# Reshaping an antibody against a Zn-dependent oxidoreductase

The target is a Zn-dependent oxidoreductase from Halobacteria: MTESDSTPSIECTLSADERTERAEHIRSALGDRYEGVTERENGYTLRFDGSDETLAALATFVANERQCCSFAEYAIDVSPPYEETWLTITGPDGTKSVFEGLSDRLDETEGTD

The starting antibody Fv, numbered sequentially along each chain, is: VH: QVQLQESGPGLVKPSETLSLTCTVSGFPVSDYHLHWVRQAPGKGLEWLGVIRYRGRTTYNTPFTSRLTISVDTSKNQFSLKLSSVTAADTAVYYCARQRAKGLEHWGQGTLVTVSS VL: EIVLTQSPDFQSVTPKEKVTITCRASQSVGKSLHWYQQKPDQSPKLLIKHATELLSGIPSRFSGSGSGTDFTLTINSLEAEDAATYYCQQSRKRPYTFGQGTKLEIK

In silico complex, binder last:
């Protein structure tokens, strides 16, 4: 057993078909709920509206995302008066590169802007 | 609490540059999608453009050559510059903050008249 | 560019009546359609987002319906204070666009 066996790979394990399906699901479930992004030193905080539907969709997103990107830490922040729900994704060096396109996918309209 | 307030000259001469600033409070200007919308007297609402993360902008098609939207994070402001104005640019100008792709928070609006 | 066409342009209505305003998009916008109220000399006020979701603080007599290309704003039992111009706006595709507006007046 090595001291580094708890360090996860920073590569996503999705196939091309899985990535396509995931991207469409993310855009359809969360794109219209997306408020914006704040860059962190080792990740991103994505901000969404505060509806119950958004919170449920974020929980589903995290459940799916952690299966293929198991190197990342995910935090959902919910605070009064519940105007926004935040998703913070952080991790080791390289994590920001994996997730940097996520804000663009959430911000996409039909057709590339 | 979220607030937006437009400011700038109310009168601009033809061919000059219209310049407006939106001062925001209750949120960091860099963190939200921020829009300019205008309304000519007696007319409907016209979307001008948006500034987004990392200063990315999208402008309405008729304005792509004349419009610049920018952000000043140190002053928590964002700005509109519209060059080569004519009387057709006379309007009330609004800044607005996007929430879930709706424009939920608006400034009071400021009338800009383009006249000699 | 997605064109939004509202109907009617103008309507004179009696208090307590049901009022229906339509918005038709030139191509599908899904549910990315929002409704605004603007009273004279005031900023627009967002009433309904995502076609059907009433914002907090908006009276329940307002409702929205539709998806795709055909949308409706309904005022069930009009109040005098509802005299205003109403706009739809799509957020499916940039540039964002507004409908031309529907002015409601009280008889």

Every structure and binding effect here is computed rather than measured.

## The CDR-H3 and CDR-L2 side

Does VH H33W + VH K101Y make a better binder than the starting design? No, it is predicted to be far poorer. Originally, VH H33 rests against target Y34 and D107, and VH K101 against target D32. With two large aromatics in their place, the antibody has no reliable modelled position on the target. Crowding is plausible, but there are no new contacts to check.

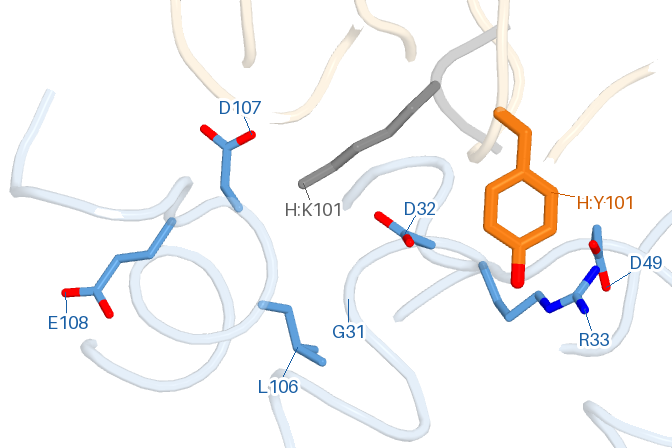
VH K101Y is overlaid on the earlier pose, with the old side chain gray, the new one orange and target residues, including D32 and D107, blue. In every panel, a dashed line is a polar contact in that particular model; the description keeps to bonds found in a majority of the models.

Would VL K49A + VL E53Y be a step backward? Yes, predicted binding worsens sharply. VL K49, a framework residue, forms a salt bridge with target D49, and VL E53 forms one with target R33. The variant finds no dependable pose, which suggests that these complementary charges help seat the light chain.

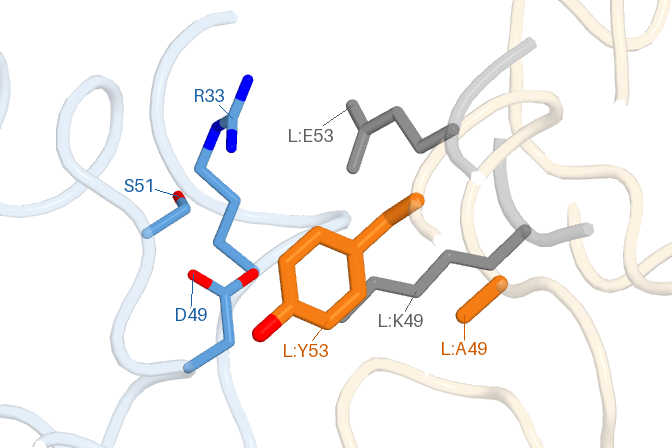
VL K49A + VL E53Y is shown beside target R33, D49 and S51.

Is VH H33I + VH K101R an upgrade? Yes, a large predicted upgrade, and both swaps carry forward. VH I33 keeps the histidine's contact with target Y34 but gives up D107. VH K101 only leaned on target D32, whereas arginine adds a salt bridge to it, lies against D107 and hydrogen-bonds to the backbones of G31, L106, D107 and E108. Its broad guanidinium group probably helps by gripping two stretches of the target at once.

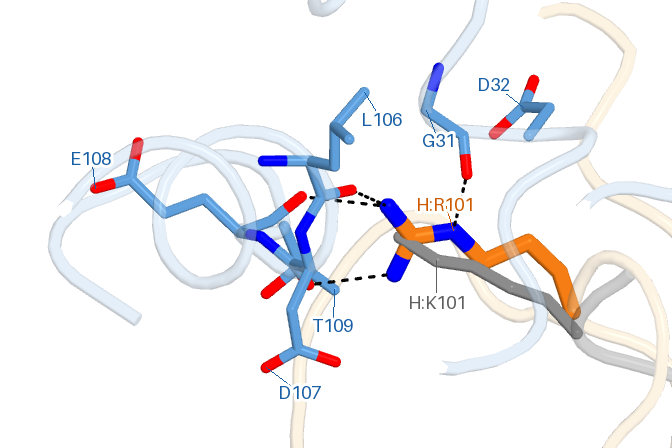
VH K101R appears among target G31, D32 and L106 through T109.

What does VH R101K + VL H50T do to binding? It is expected to impair it badly. Lysine loses the target D32 salt bridge and, of the backbone bonds, keeps only the one to E108. In CDR-L2, VL H50 presses on target D32 and bonds to its backbone, while the shorter threonine hardly reaches it. Both swaps appear to loosen the same patch.

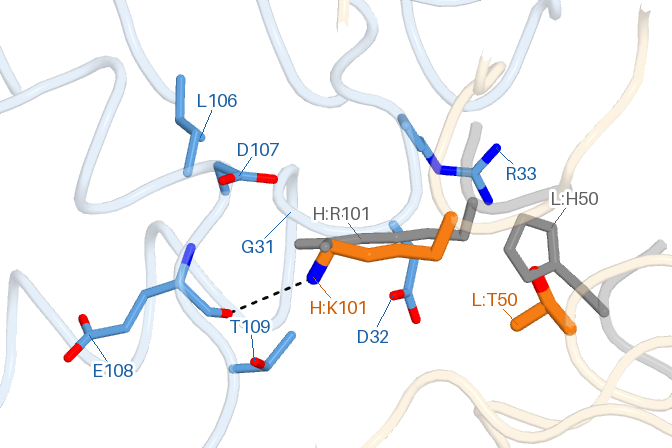
VH R101K + VL H50T is shown with target D32, R33 and E108.

## CDR-H2 and the two CDR3 loops

Does VH R54Q + VH R56I make a better or a worse binder? A worse one, by prediction. VH R54 only brushes target E39 and Y44, and glutamine makes no lasting contact. Isoleucine cannot keep the salt bridge from VH R56 to target D104. Removing two positive charges from CDR-H2 probably suits this acidic surface poorly.

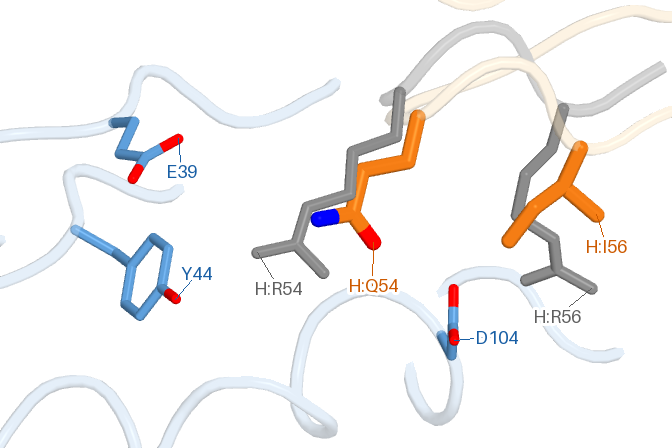
VH R54Q + VH R56I appears with target E39, Y44 and D104.

Is VL R92H + VL Y96T an upgrade over the best design so far? No, it is a predicted sideways move and is not kept. In CDR-L3, histidine loses the arginine's salt bridge to target E110 but retains the packing and backbone bond, hinting that the charge is dispensable. VL Y96 only grazes target T109, so threonine has little to lose.

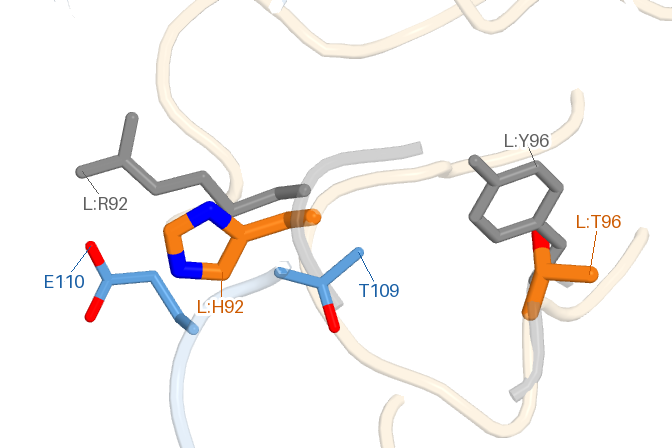
VL R92H + VL Y96T is shown beside target T109 and E110.

Is the VH R99K + VH R101K version a better binder? No, it is computed to be much poorer. VH K99 still lies against target E35 but loses the arginine's salt bridge there and its bond to the E83 backbone. VH K101 keeps only its packing against target D32. Both swaps preserve charge, so charge alone seems insufficient in CDR-H3.

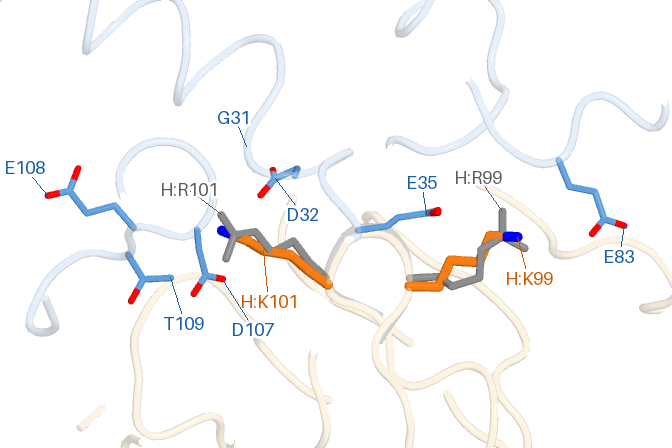
VH R99K + VH R101K appears with target D32, E35, E83 and D107.

Would VH A100G + VL R92Y set the binder back? No, it is a predicted step forward, and both swaps join the best design so far. Glycine gives up the alanine's packing against target R33 and D49. Tyrosine loses the target E110 salt bridge but extends the packing and backbone bonding from E110 to G111. Next door, VL K93 settles against target G111 and T112, and VL R94 gains a backbone bond to D113. This closer fit along the target's tail may outweigh the losses.

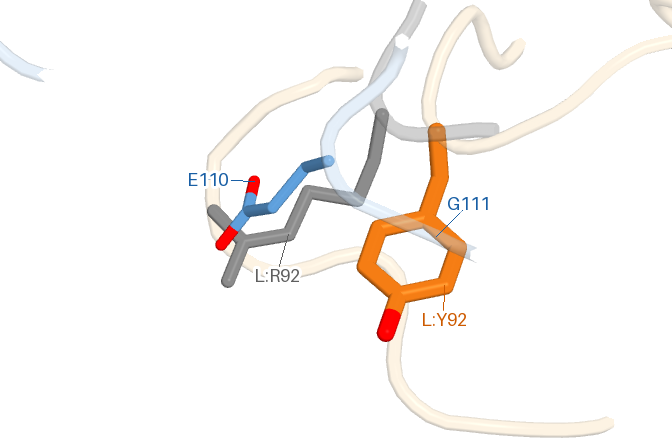
VL R92Y is shown with target E110 and G111.

Is VH R101K + VL Y92R an upgrade? No, it is modelled as a steep downgrade. Lysine merely skims the target residues that VH R101 bonds to. VL R92 recovers the target E110 salt bridge but loses G111, and VL K93 comes away from the tail. The restored charge pair apparently cannot make up for these losses.

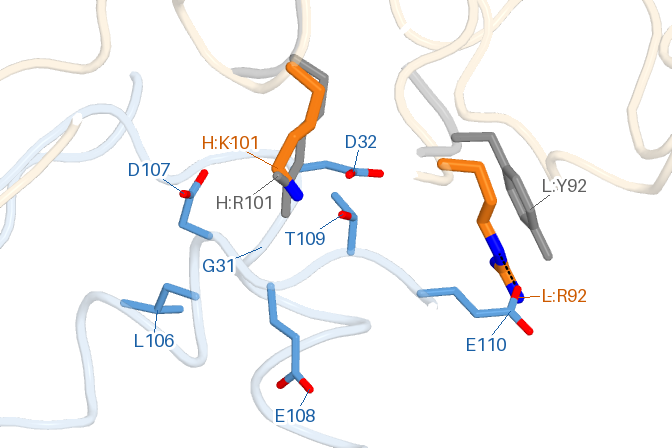
VH R101K + VL Y92R appears among target G31, D32 and L106 through E110.

## Around target D32, E35 and V37

How does VH R56K + VL S32Y affect binding? It leaves predicted binding about the same, so neither swap stays. Lysine preserves the salt bridge to target D104. In CDR-L1, the serine scarcely meets target E110, while tyrosine lies against both E110 and D32 and hydrogen-bonds to D32. The contacts do not explain why these additions bring no gain.

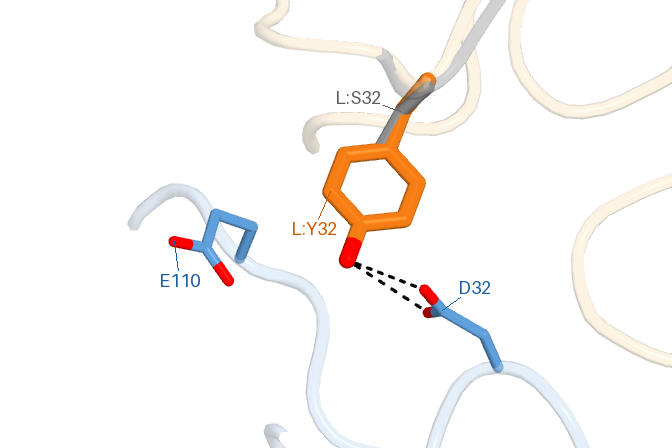
VL S32Y is shown with target D32 and E110.

Is the binder better or worse with VH G100L + VL K93Q? Worse, the prediction says. Leucine lies against target R33, E35 and D49, where glycine made only glancing contacts. Glutamine keeps the lysine's packing and adds a bond to the target T112 backbone. However, VH D31 loses its backbone bond to target V37 and its salt bridge to R47, so the extra bulk may nudge CDR-H1 out of place.

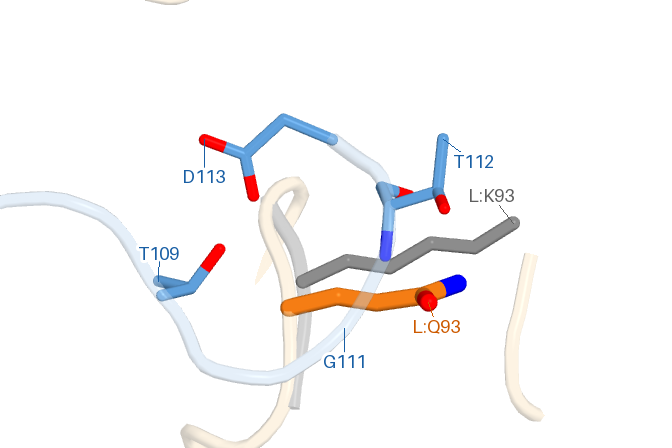
VL K93Q appears beside target T109, G111, T112 and D113.

Is VH D31I + VH Y53D an upgrade over the best design so far? No, it is a large predicted downgrade. Isoleucine forfeits the aspartate's bonds to target V37 and T38 and its salt bridge to R47. VH Y53 spans target V37 and E39, hydrogen-bonding to the latter. Aspartate there loses E39 and brings a negative charge near target D104 and D107, where repulsion is likely.

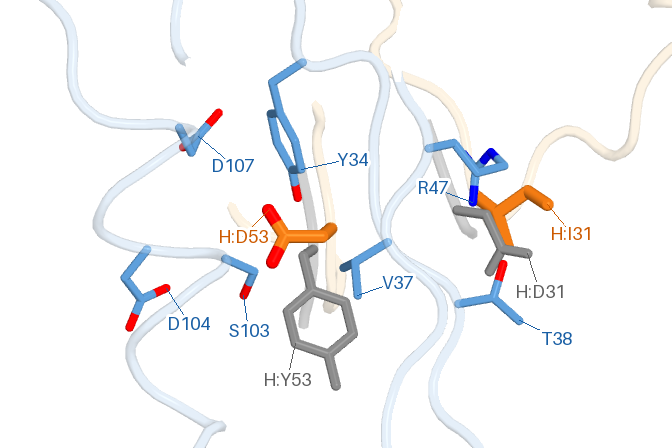
VH D31I + VH Y53D is shown with target V37, T38, R47, D104 and D107.

Does VH R99A + VH E104G give a better binder? Yes, it is predicted to be better, and both swaps are kept. Alanine abandons the arginine's salt bridges to target E35 and E83, while VH position 104 has no stable target contact before or after. In return, VH I33 gains packing and a backbone bond with target E35. A trimmer CDR-H3 may let the backbones meet, and removing a glutamate may suit the acidic target, but neither swap is tested alone.

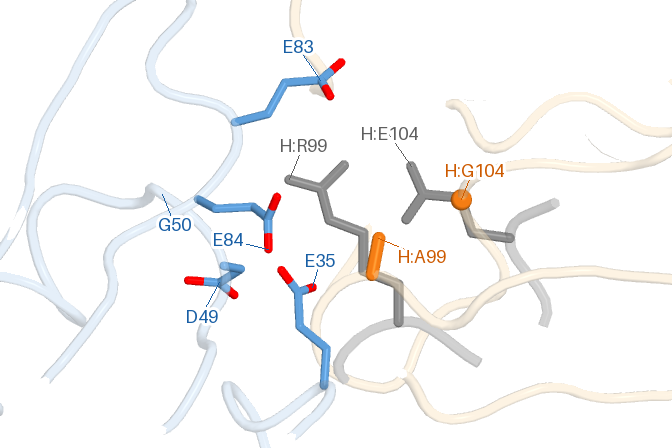
VH R99A + VH E104G appears with target E35, E83 and E84.

## The loops surrounding CDR-H3

Would VH Y53H + VH R56K be a step backward? No, in the predictions it is more like standing still, and the design stays as it is. Histidine keeps the tyrosine's packing against target V37 and its bond to E39, and adds a bond to S103. Lysine this time loses the target D104 salt bridge, which is either dispensable or compensated for.

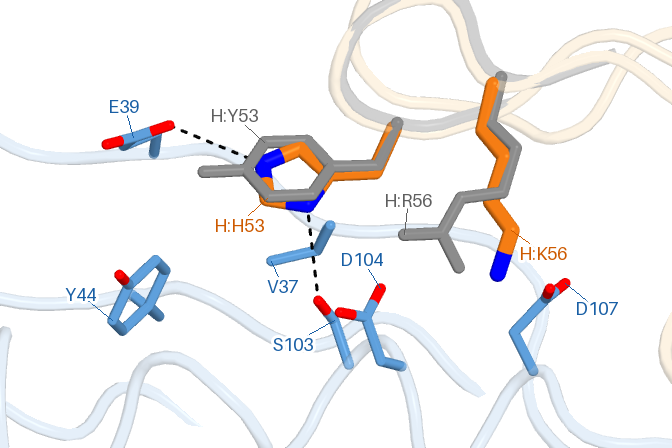
VH Y53H + VH R56K is shown with target V37, E39, S103 and D104.

Is VL E53M + VL Y92N an upgrade? No, a computed downgrade. Methionine removes a negative charge near target D49 and E53, but also the salt bridge to target R33. Asparagine keeps the backbone bond to target E110 while losing the tyrosine's packing and its bond to G111. Either loss could account for the decline.

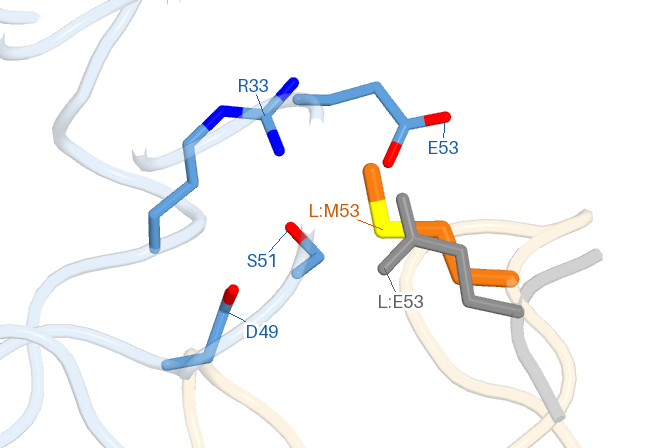
VL E53M appears beside target R33, D49, S51 and E53.

What does VH D31R + VL R94K do to binding? It is predicted to impair it severely. Reversing the charge of VH D31 removes its salt bridge to target R47, and its bonds to V37 and T38 go too. VL R94 engages target D107, T109 and D113, whereas lysine retains only the D113 salt bridge. Two separate anchors seem to weaken together.

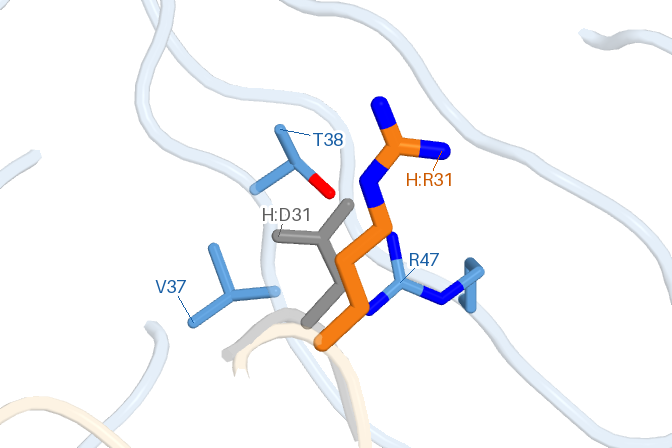
VH D31R is shown with target V37, T38 and R47.

## The whole interface

The best design overall carries VH H33I + VH R99A + VH A100G + VH K101R + VH E104G + VL R92Y. It has a confidently modelled interface and is predicted to bind far better than the start.

Its sequence is: VH: QVQLQESGPGLVKPSETLSLTCTVSGFPVSDYILHWVRQAPGKGLEWLGVIRYRGRTTYNTPFTSRLTISVDTSKNQFSLKLSSVTAADTAVYYCARQAGRGLGHWGQGTLVTVSS VL: EIVLTQSPDFQSVTPKEKVTITCRASQSVGKSLHWYQQKPDQSPKLLIKHATELLSGIPSRFSGSGSGTDFTLTINSLEAEDAATYYCQQSYKRPYTFGQGTKLEIK

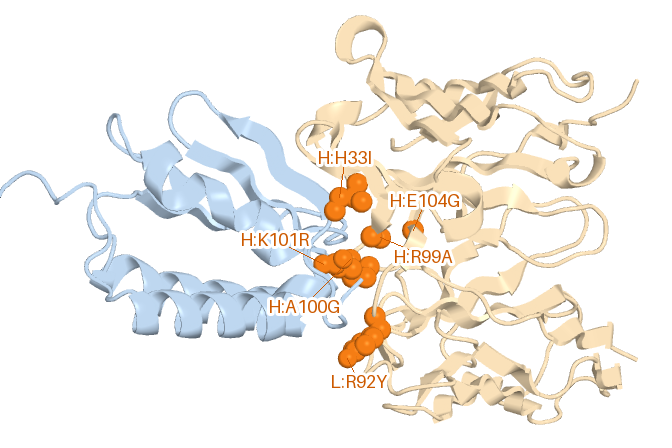
The final complex shows the target in pale blue and the binder in pale orange, with side chains that differ from the start as orange spheres.

Because the swaps come in pairs, preferences at single positions are inferences. The predictions most consistently favor arginine at VH 101, bonding to the target backbone at G31 and L106 through E108. Every step that returns it to lysine fares far worse. Along the target's tail, they favor tyrosine at VL 92 for packing and arginine at VL 94 for pairing with D107 and D113.

Near target Y34 through E39, they favor side chains that let the backbones meet: isoleucine at VH 33 and small residues at VH 99 and 100, alongside glycine at VH 104. VH 53 suits a ring that can hydrogen-bond, either tyrosine or histidine, and VH 56 suits a positive charge.

Although this surface is mostly acidic, the predictions also favor matching its charges locally: VH D31 with target R47, VL E53 with target R33, and VL K49 with target D49. They argue against breaking those pairs, placing an acid at VH 53, putting large aromatics at VH 33 and 101 together, or adding bulk at VH 100.